A nanobody against a DUF4258 protein, one candidate at a time

The starting design is a nanobody that rests its three binding loops, CDR1 to CDR3, on a face of strands and loops, with a helix at one edge. Its target is a DUF4258 domain-containing protein from Caldilineaceae. All structures and binding effects here come from computation, not measurement.

Target sequence: MTVKFTLHASRRMVQRRVSEQVVLDTIDSPDDIVIGEMGESIAIRRHLRDEIRVVYEENPDGVYVVFTVIRTRISEQGDD

Starting nanobody: QVQLVESGGGLVRTGGSLRLSCAASGSIASIGKVKWYRQAPGLQREWIATIRSTGSTSYASSVEGRFTGSRENEETVYLYLNNLEPEDTAVYYCEVLDFGTRERYWGQGTQVTVSS

A model of the two together, with the target as the first chain:
Amino acid sequence: MTVKFTLHASRRMVQRRVSEQVVLDTIDSPDDIVIGEMGESIAIRRHLRDEIRVVYEENPDGVYVVFTVIRTRISEQGDD
Amino acid sequence: QVQLVESGGGLVRTGGSLRLSCAASGSIASIGKVKWYRQAPGLQREWIATIRSTGSTSYASSVEGRFTGSRENEETVYLYLNNLEPEDTAVYYCEVLDFGTRERYWGQGTQVTVSS
């Protein structure tokens, strides 16, 4: 599996403290995958107390391009 | 607001070549795909090419072998039109799919006219 990151994705990974390994784990072993209306893939995985979403495209040559990452704290919704 | 600007159209003779470009007038976070379309007078808009995130391409049979799409960077995409024929006369449009923001952008079009 060859994975490339856009500049935007790399910036979001720094901002949201998401390592390359977490991105690779999310793509390789997601809890769920959603396909967006433009054909983008969204891999979703729980990591500790957060949900990680990775937006990517798998190209015909087997290369994965990552466009952004989203990190949402799950435990704050469950503190009720 | 992001707008796409197509350019590079013009008048050429049969057998001629042009290079069209598609550039964003604002910030686009992450271009996933770029698609090219054309519309001849009185006809429906026709898909002609797709350029994917790694630069891999697909073409409509009507242009395969004559047109080549490429990506230069996150903001600029080209479509090379070679061996042009009068039937290629149309307004050419690009559509950019930003997978970072999940937005679509369209240009206003650039006219290509091929004389016999």

Numbering is sequential along each chain, not by an antibody scheme. CDR1 reaches target Thr6, His8, Glu57 and Phe67, CDR2 lies around target Asn59, and CDR3 covers target Met38 and Glu40. Each candidate alters the current lead, initially this design, and is compared with it.

Problem: Is F99G expected to keep, gain or lose binding?

Solution: It is likely to lose a great deal. Phe99 in CDR3 packs against target Met38, Glu40, Glu57 and Phe67. Glycine leaves no confident pose, probably because removing the ring empties the centre of the interface.

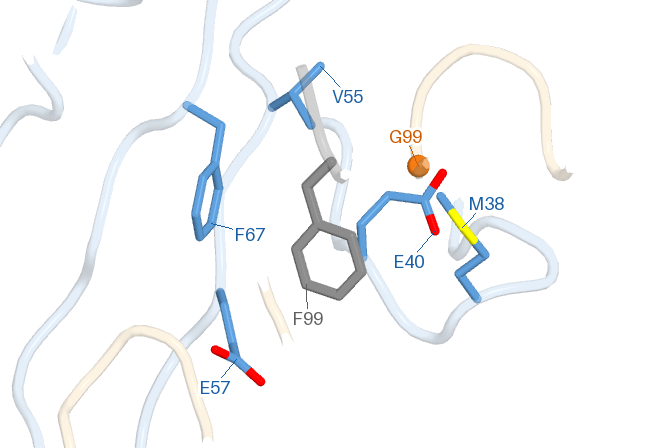
F99G laid onto the earlier pose near target Met38, Glu40, Glu57 and Phe67, with the old side chain gray, the new orange and target residues blue. These views use one predicted model apiece and draw its polar contacts as dashes; the text follows the consensus of the predictions, so the two can differ.

Problem: Is predicted binding diminished by L97I?

Solution: Yes, greatly. Leu97 in CDR3 rests on target Met38, but the isoleucine version cannot be placed reliably. Both are hydrophobic and equal in size, so isoleucine's branching nearer the backbone may be the difficulty.

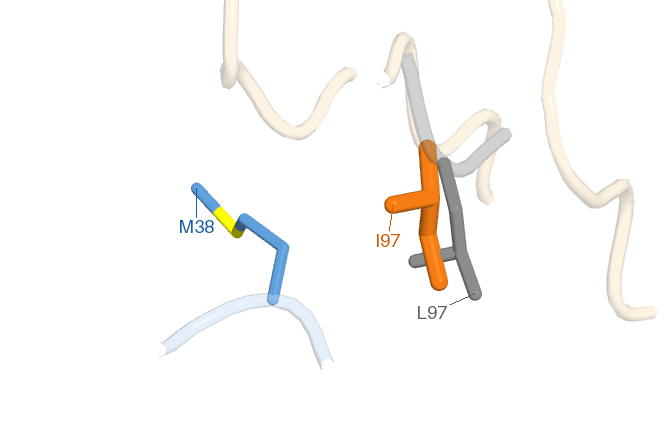
L97I beside target Met38.

Problem: What is the predicted binding consequence of G100I?

Solution: Reduced binding. Gly100 in CDR3 just grazes target His8, Phe67 and Thr68. With isoleucine the pose becomes uncertain, suggesting too little room for a bulky, branched side chain.

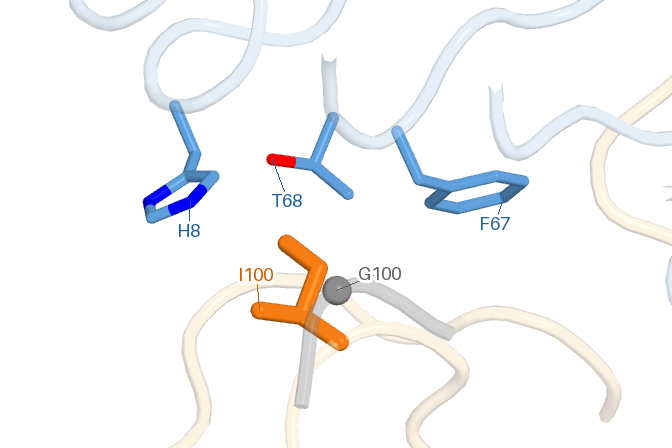
G100I near target His8, Phe67 and Thr68.

Problem: Could T101Y weaken the modelled interaction?

Solution: Unlikely; it should strengthen it. Thr101 in CDR3 has no steady partner, whereas tyrosine packs on His8 in the target's helix, plausibly through its long, flat ring. Binder Ser30 gains packing on target Thr6 but loses its hydrogen bond to the Phe67 backbone, and binder Arg102 stops packing on target Met38. This candidate becomes the current lead.

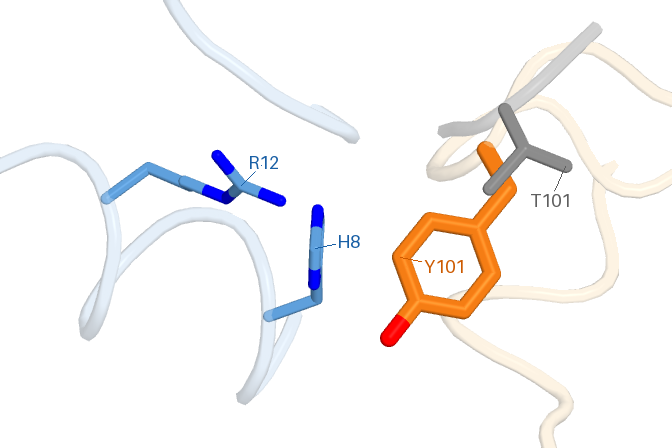
T101Y beside target His8 and Arg12.

Problem: Is R102A predicted to be beneficial, detrimental or neutral?

Solution: About neutral. Arg102 in CDR3 forms a salt bridge with target Glu40, while alanine only brushes Met38. The bridge seems to add little, as is common where water competes for charged groups. The lead keeps arginine.

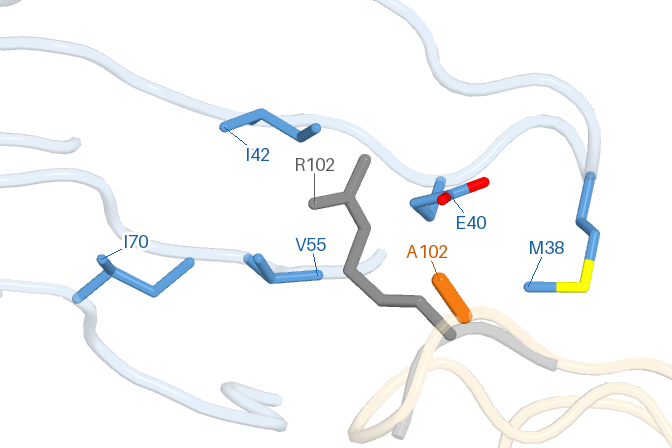
R102A near target Met38, Glu40 and Val55.

Problem: Should we expect A29F to keep, gain or lose binding?

Solution: It is likely to lose binding. Ala29 in CDR1 packs on target His8, but phenylalanine finds no lasting contact. The ring presumably cannot fit where the methyl group does, so alanine stays.

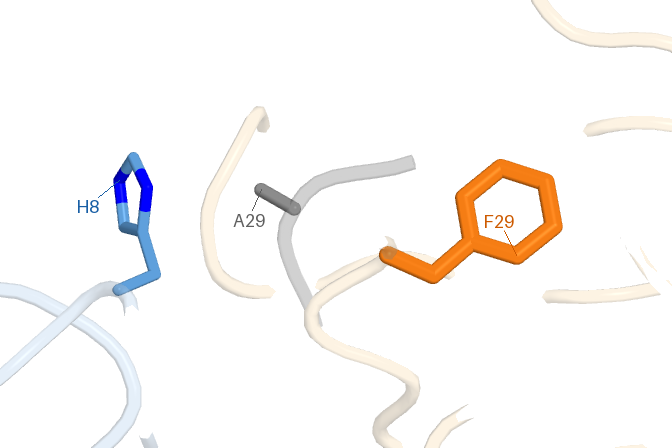
A29F near target His8.

Problem: Does S30V+D98E diminish predicted binding?

Solution: Yes, severely. Ser30 in CDR1 hydrogen-bonds to target Thr6 and packs on Thr6 and Phe67, while Asp98 in CDR3 hardly reaches target Met38. The candidate has no dependable pose. Valine lacks serine's hydroxyl, a possible cause, but the two replacements cannot be judged separately.

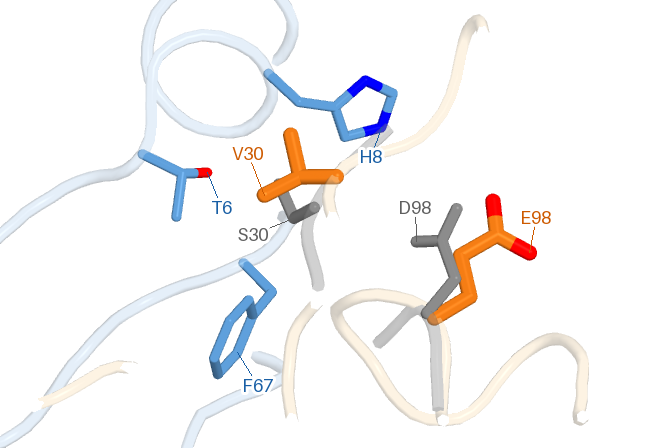
S30V+D98E laid onto the earlier pose, with target Thr6, His8 and Phe67.

Problem: How would you summarise the computed effect of G100K?

Solution: Sharply reduced binding. Glycine's faint contact with target His8, Phe67 and Thr68 gives way to an unresolved pose. Like isoleucine, lysine is probably too large, and its positive charge may sit poorly near target Arg12.

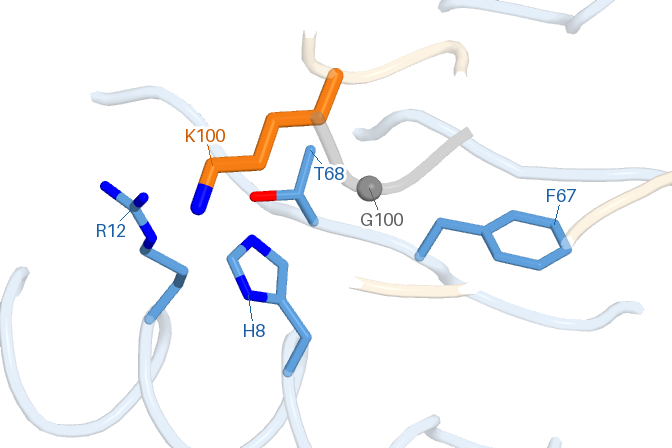
G100K laid onto the earlier pose, near target His8, Arg12, Phe67 and Thr68.

Problem: Could S53Y weaken predicted binding?

Solution: Unlikely; it should strengthen it. Ser53 in CDR2 hydrogen-bonds to target Glu57 and Asn59 and packs on Val65 and Phe67. Tyrosine gives up those bonds but keeps the packing and extends it to Thr6. Binder Lys33 and Thr54 lose packing on target Glu57 and Val63, respectively. Covering this largely nonpolar patch apparently outweighs the losses, and S53Y joins the lead.

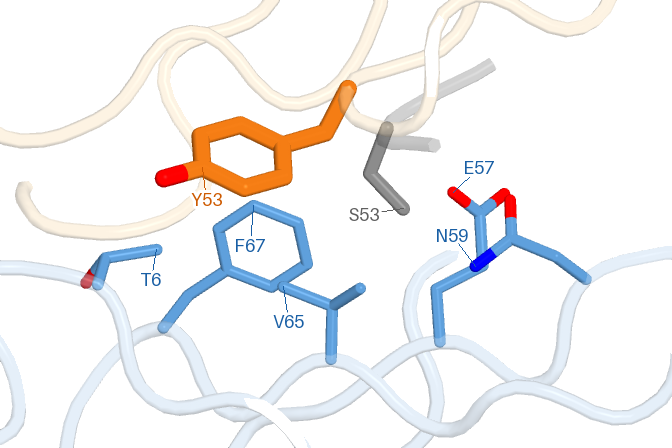
S53Y among target Thr6, Glu57, Asn59, Val65 and Phe67.

Problem: Which prediction fits R52Y: beneficial, detrimental or neutral?

Solution: Beneficial. Arg52 in CDR2 packs on target Pro60, and tyrosine adds Glu57. Aromatic rings pair well with proline, and this one may settle the loop: the backbones of binder Tyr53 and Thr54 gain hydrogen bonds to target Asn59, and Thr54 also bonds to Asp61. R52Y is carried forward.

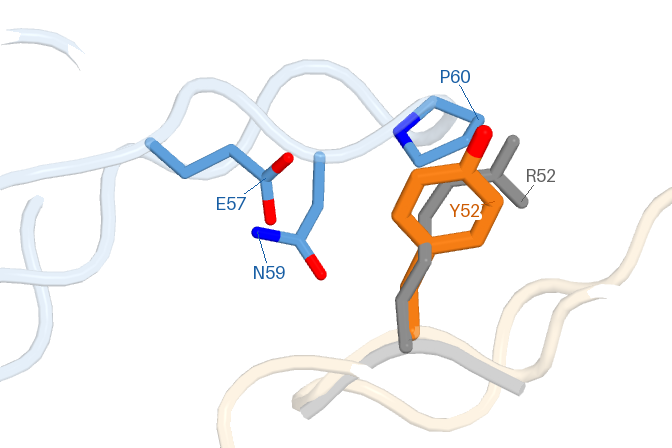
R52Y beside target Glu57, Asn59 and Pro60.

Problem: Is F99R expected to keep, gain or lose binding?

Solution: It is likely to lose heavily. Arginine retains packing on target Glu40 and Phe67, forms salt bridges with Glu40 and Glu57, and hydrogen-bonds to the Met38 backbone. However, phenylalanine's packing on Met38 and Glu57 disappears. Taken with F99G, this suggests that the site needs a hydrophobic ring despite its acidic neighbours.

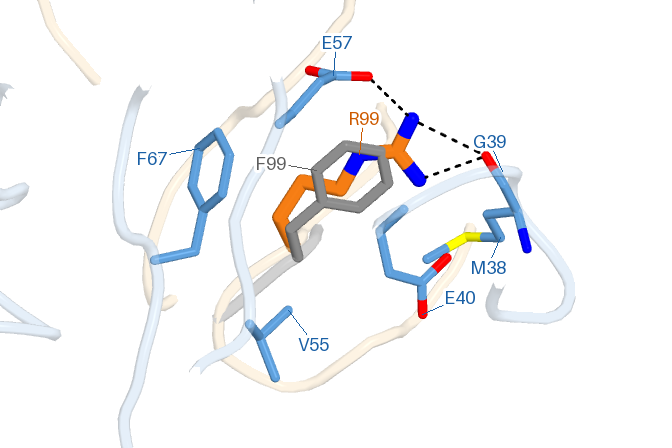
F99R among target Met38, Glu40, Glu57 and Phe67.

Problem: Is modelled binding diminished by Y101S?

Solution: Yes. Tyr101 leans on target His8, while serine, like the original threonine, makes no steady contact. Small side chains seem unable to span the gap, so tyrosine remains.

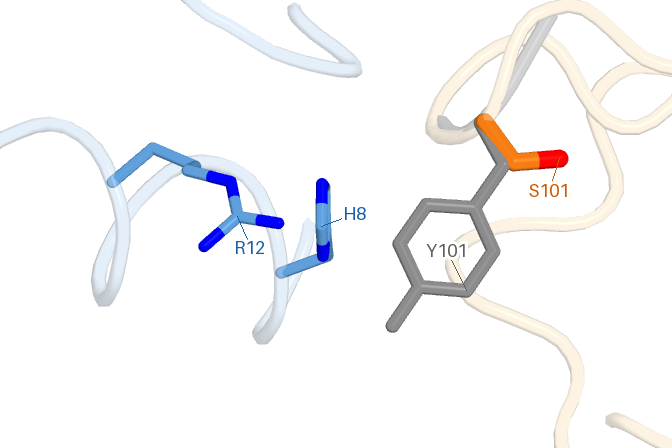
Y101S near target His8 and Arg12.

Problem: What is the predicted consequence of T54S?

Solution: Reduced binding. Thr54 in CDR2 hydrogen-bonds to target Asn59 and Asp61 and packs on both, as well as Val63. Serine preserves the bonds but packs only on Asn59. Threonine's methyl group therefore appears to matter, and the lead retains it.

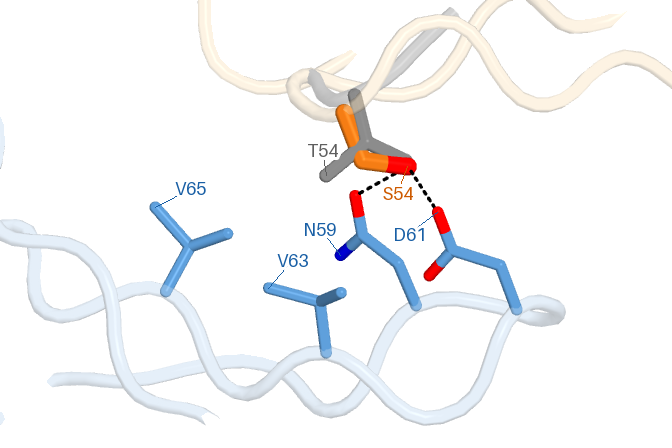
T54S beside target Asn59, Asp61 and Val63.

Problem: Could R102L weaken the computed interaction?

Solution: Unlikely; it should stay similar. In the current lead, Arg102 only skims target Met38, Glu40, Val55 and Ile70. Leucine packs on Met38 and Glu40 without clear benefit. As with alanine, the position seems tolerant, and the lead is unchanged.

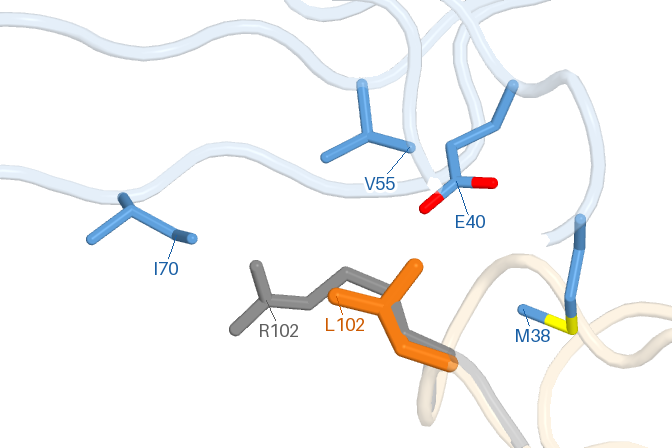
R102L near target Met38, Glu40, Val55 and Ile70.

Problem: Is G32A+G100A predicted to be beneficial, detrimental or neutral?

Solution: Beneficial. Both glycines make only glancing contact. Ala32 in CDR1 now packs on target Phe67, and Ala100 on target His8, Phe67 and Thr68. Binder Ser56 also gains a hydrogen bond to target Asp61. Methyl groups may fill small gaps and stiffen the loops, though neither replacement can be credited alone. Both enter the lead.

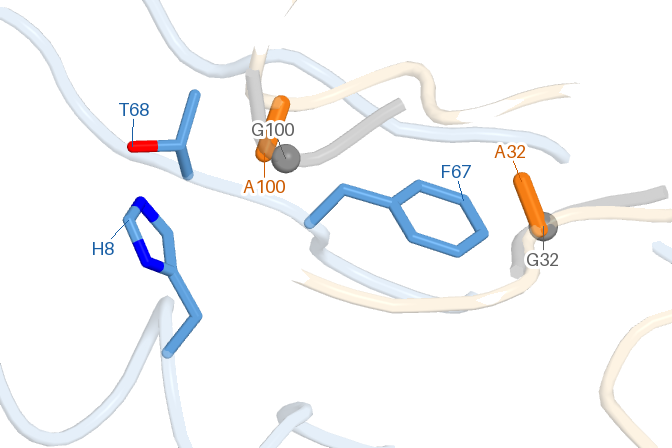
G32A+G100A with target His8, Phe67 and Thr68.

Problem: Should we expect T54L+E103I to keep, gain or lose binding?

Solution: It is likely to lose much of it. Leu54 packs on target Lys4, Asn59, Val63 and Val65 and keeps its backbone bond to Asn59, but threonine's side-chain bonds to Asn59 and Asp61 vanish. Binder Tyr53 also loses its backbone bond to Asn59. In CDR3, position 103 scarcely meets target Met38 before or after, while Arg104 gains a bond to the target's Glu37 backbone. The disrupted CDR2 bonds are a plausible cause, but E103I may contribute.

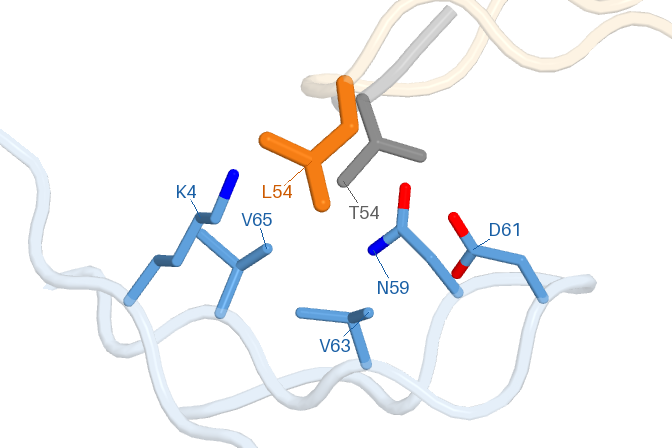
T54L among target Lys4, Asn59, Asp61, Val63 and Val65.

Problem: Does T54H diminish predicted binding?

Solution: Yes. Histidine packs on target Lys4 and Val63 and still hydrogen-bonds to Asp61, but threonine's bonds to Asn59 are lost, as is the backbone bond from binder Tyr53. Threonine seems to offer a combination of compact packing and hydrogen bonding that serine, leucine and histidine lack, so it stays.

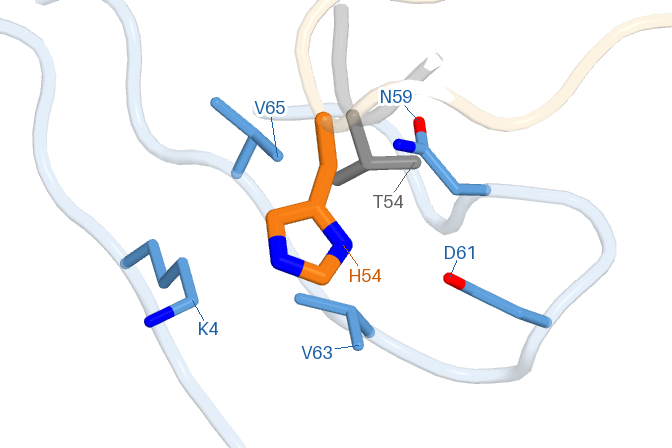
T54H near target Lys4, Asn59, Asp61 and Val63.

The best design overall carries G32A+R52Y+S53Y+G100A+T101Y. It is predicted to bind far better than the starting design, with a confidently modelled interface.

Final nanobody: QVQLVESGGGLVRTGGSLRLSCAASGSIASIAKVKWYRQAPGLQREWIATIYYTGSTSYASSVEGRFTGSRENEETVYLYLNNLEPEDTAVYYCEVLDFAYRERYWGQGTQVTVSS

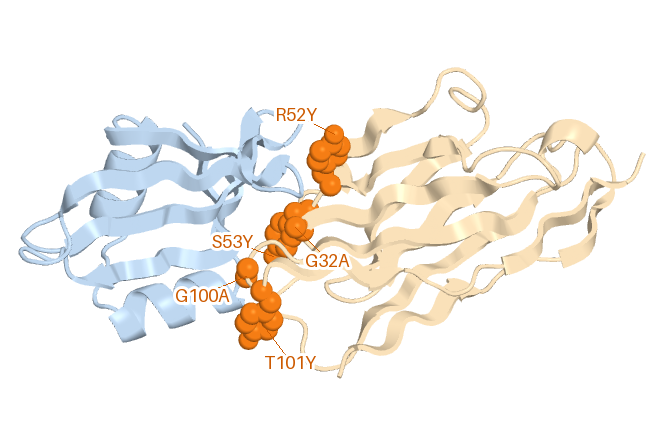
The final complex, with the target pale blue, the binder pale orange and side chains that differ from the start as orange spheres.

For this target, the predictions favor aromatic rings supported by small, closely fitting residues. Binder Phe99 belongs between target Met38 and Phe67, with Leu97 also on Met38. Tyrosines suit binder position 52 against target Pro60, position 53 across target Thr6, Val65 and Phe67, and position 101 against target His8. Binder Thr54 supplies both a hydroxyl and a methyl group at the target's Asn59 to Asp61 loop. Alanine suits binder position 29 and, tested as a pair, positions 32 and 100. Binder Lys33 retains its salt bridge with target Glu57, although its contribution is untested, and position 102 accepts arginine, alanine or leucine.

The predictions argue against bulk at binder positions 29 and 100, isoleucine at 97, glycine or arginine at 99, small polar residues at 101, the tested alternatives to Thr54, and the pair S30V+D98E. Here, filling the available space with the right shape appears to count for more than adding salt bridges.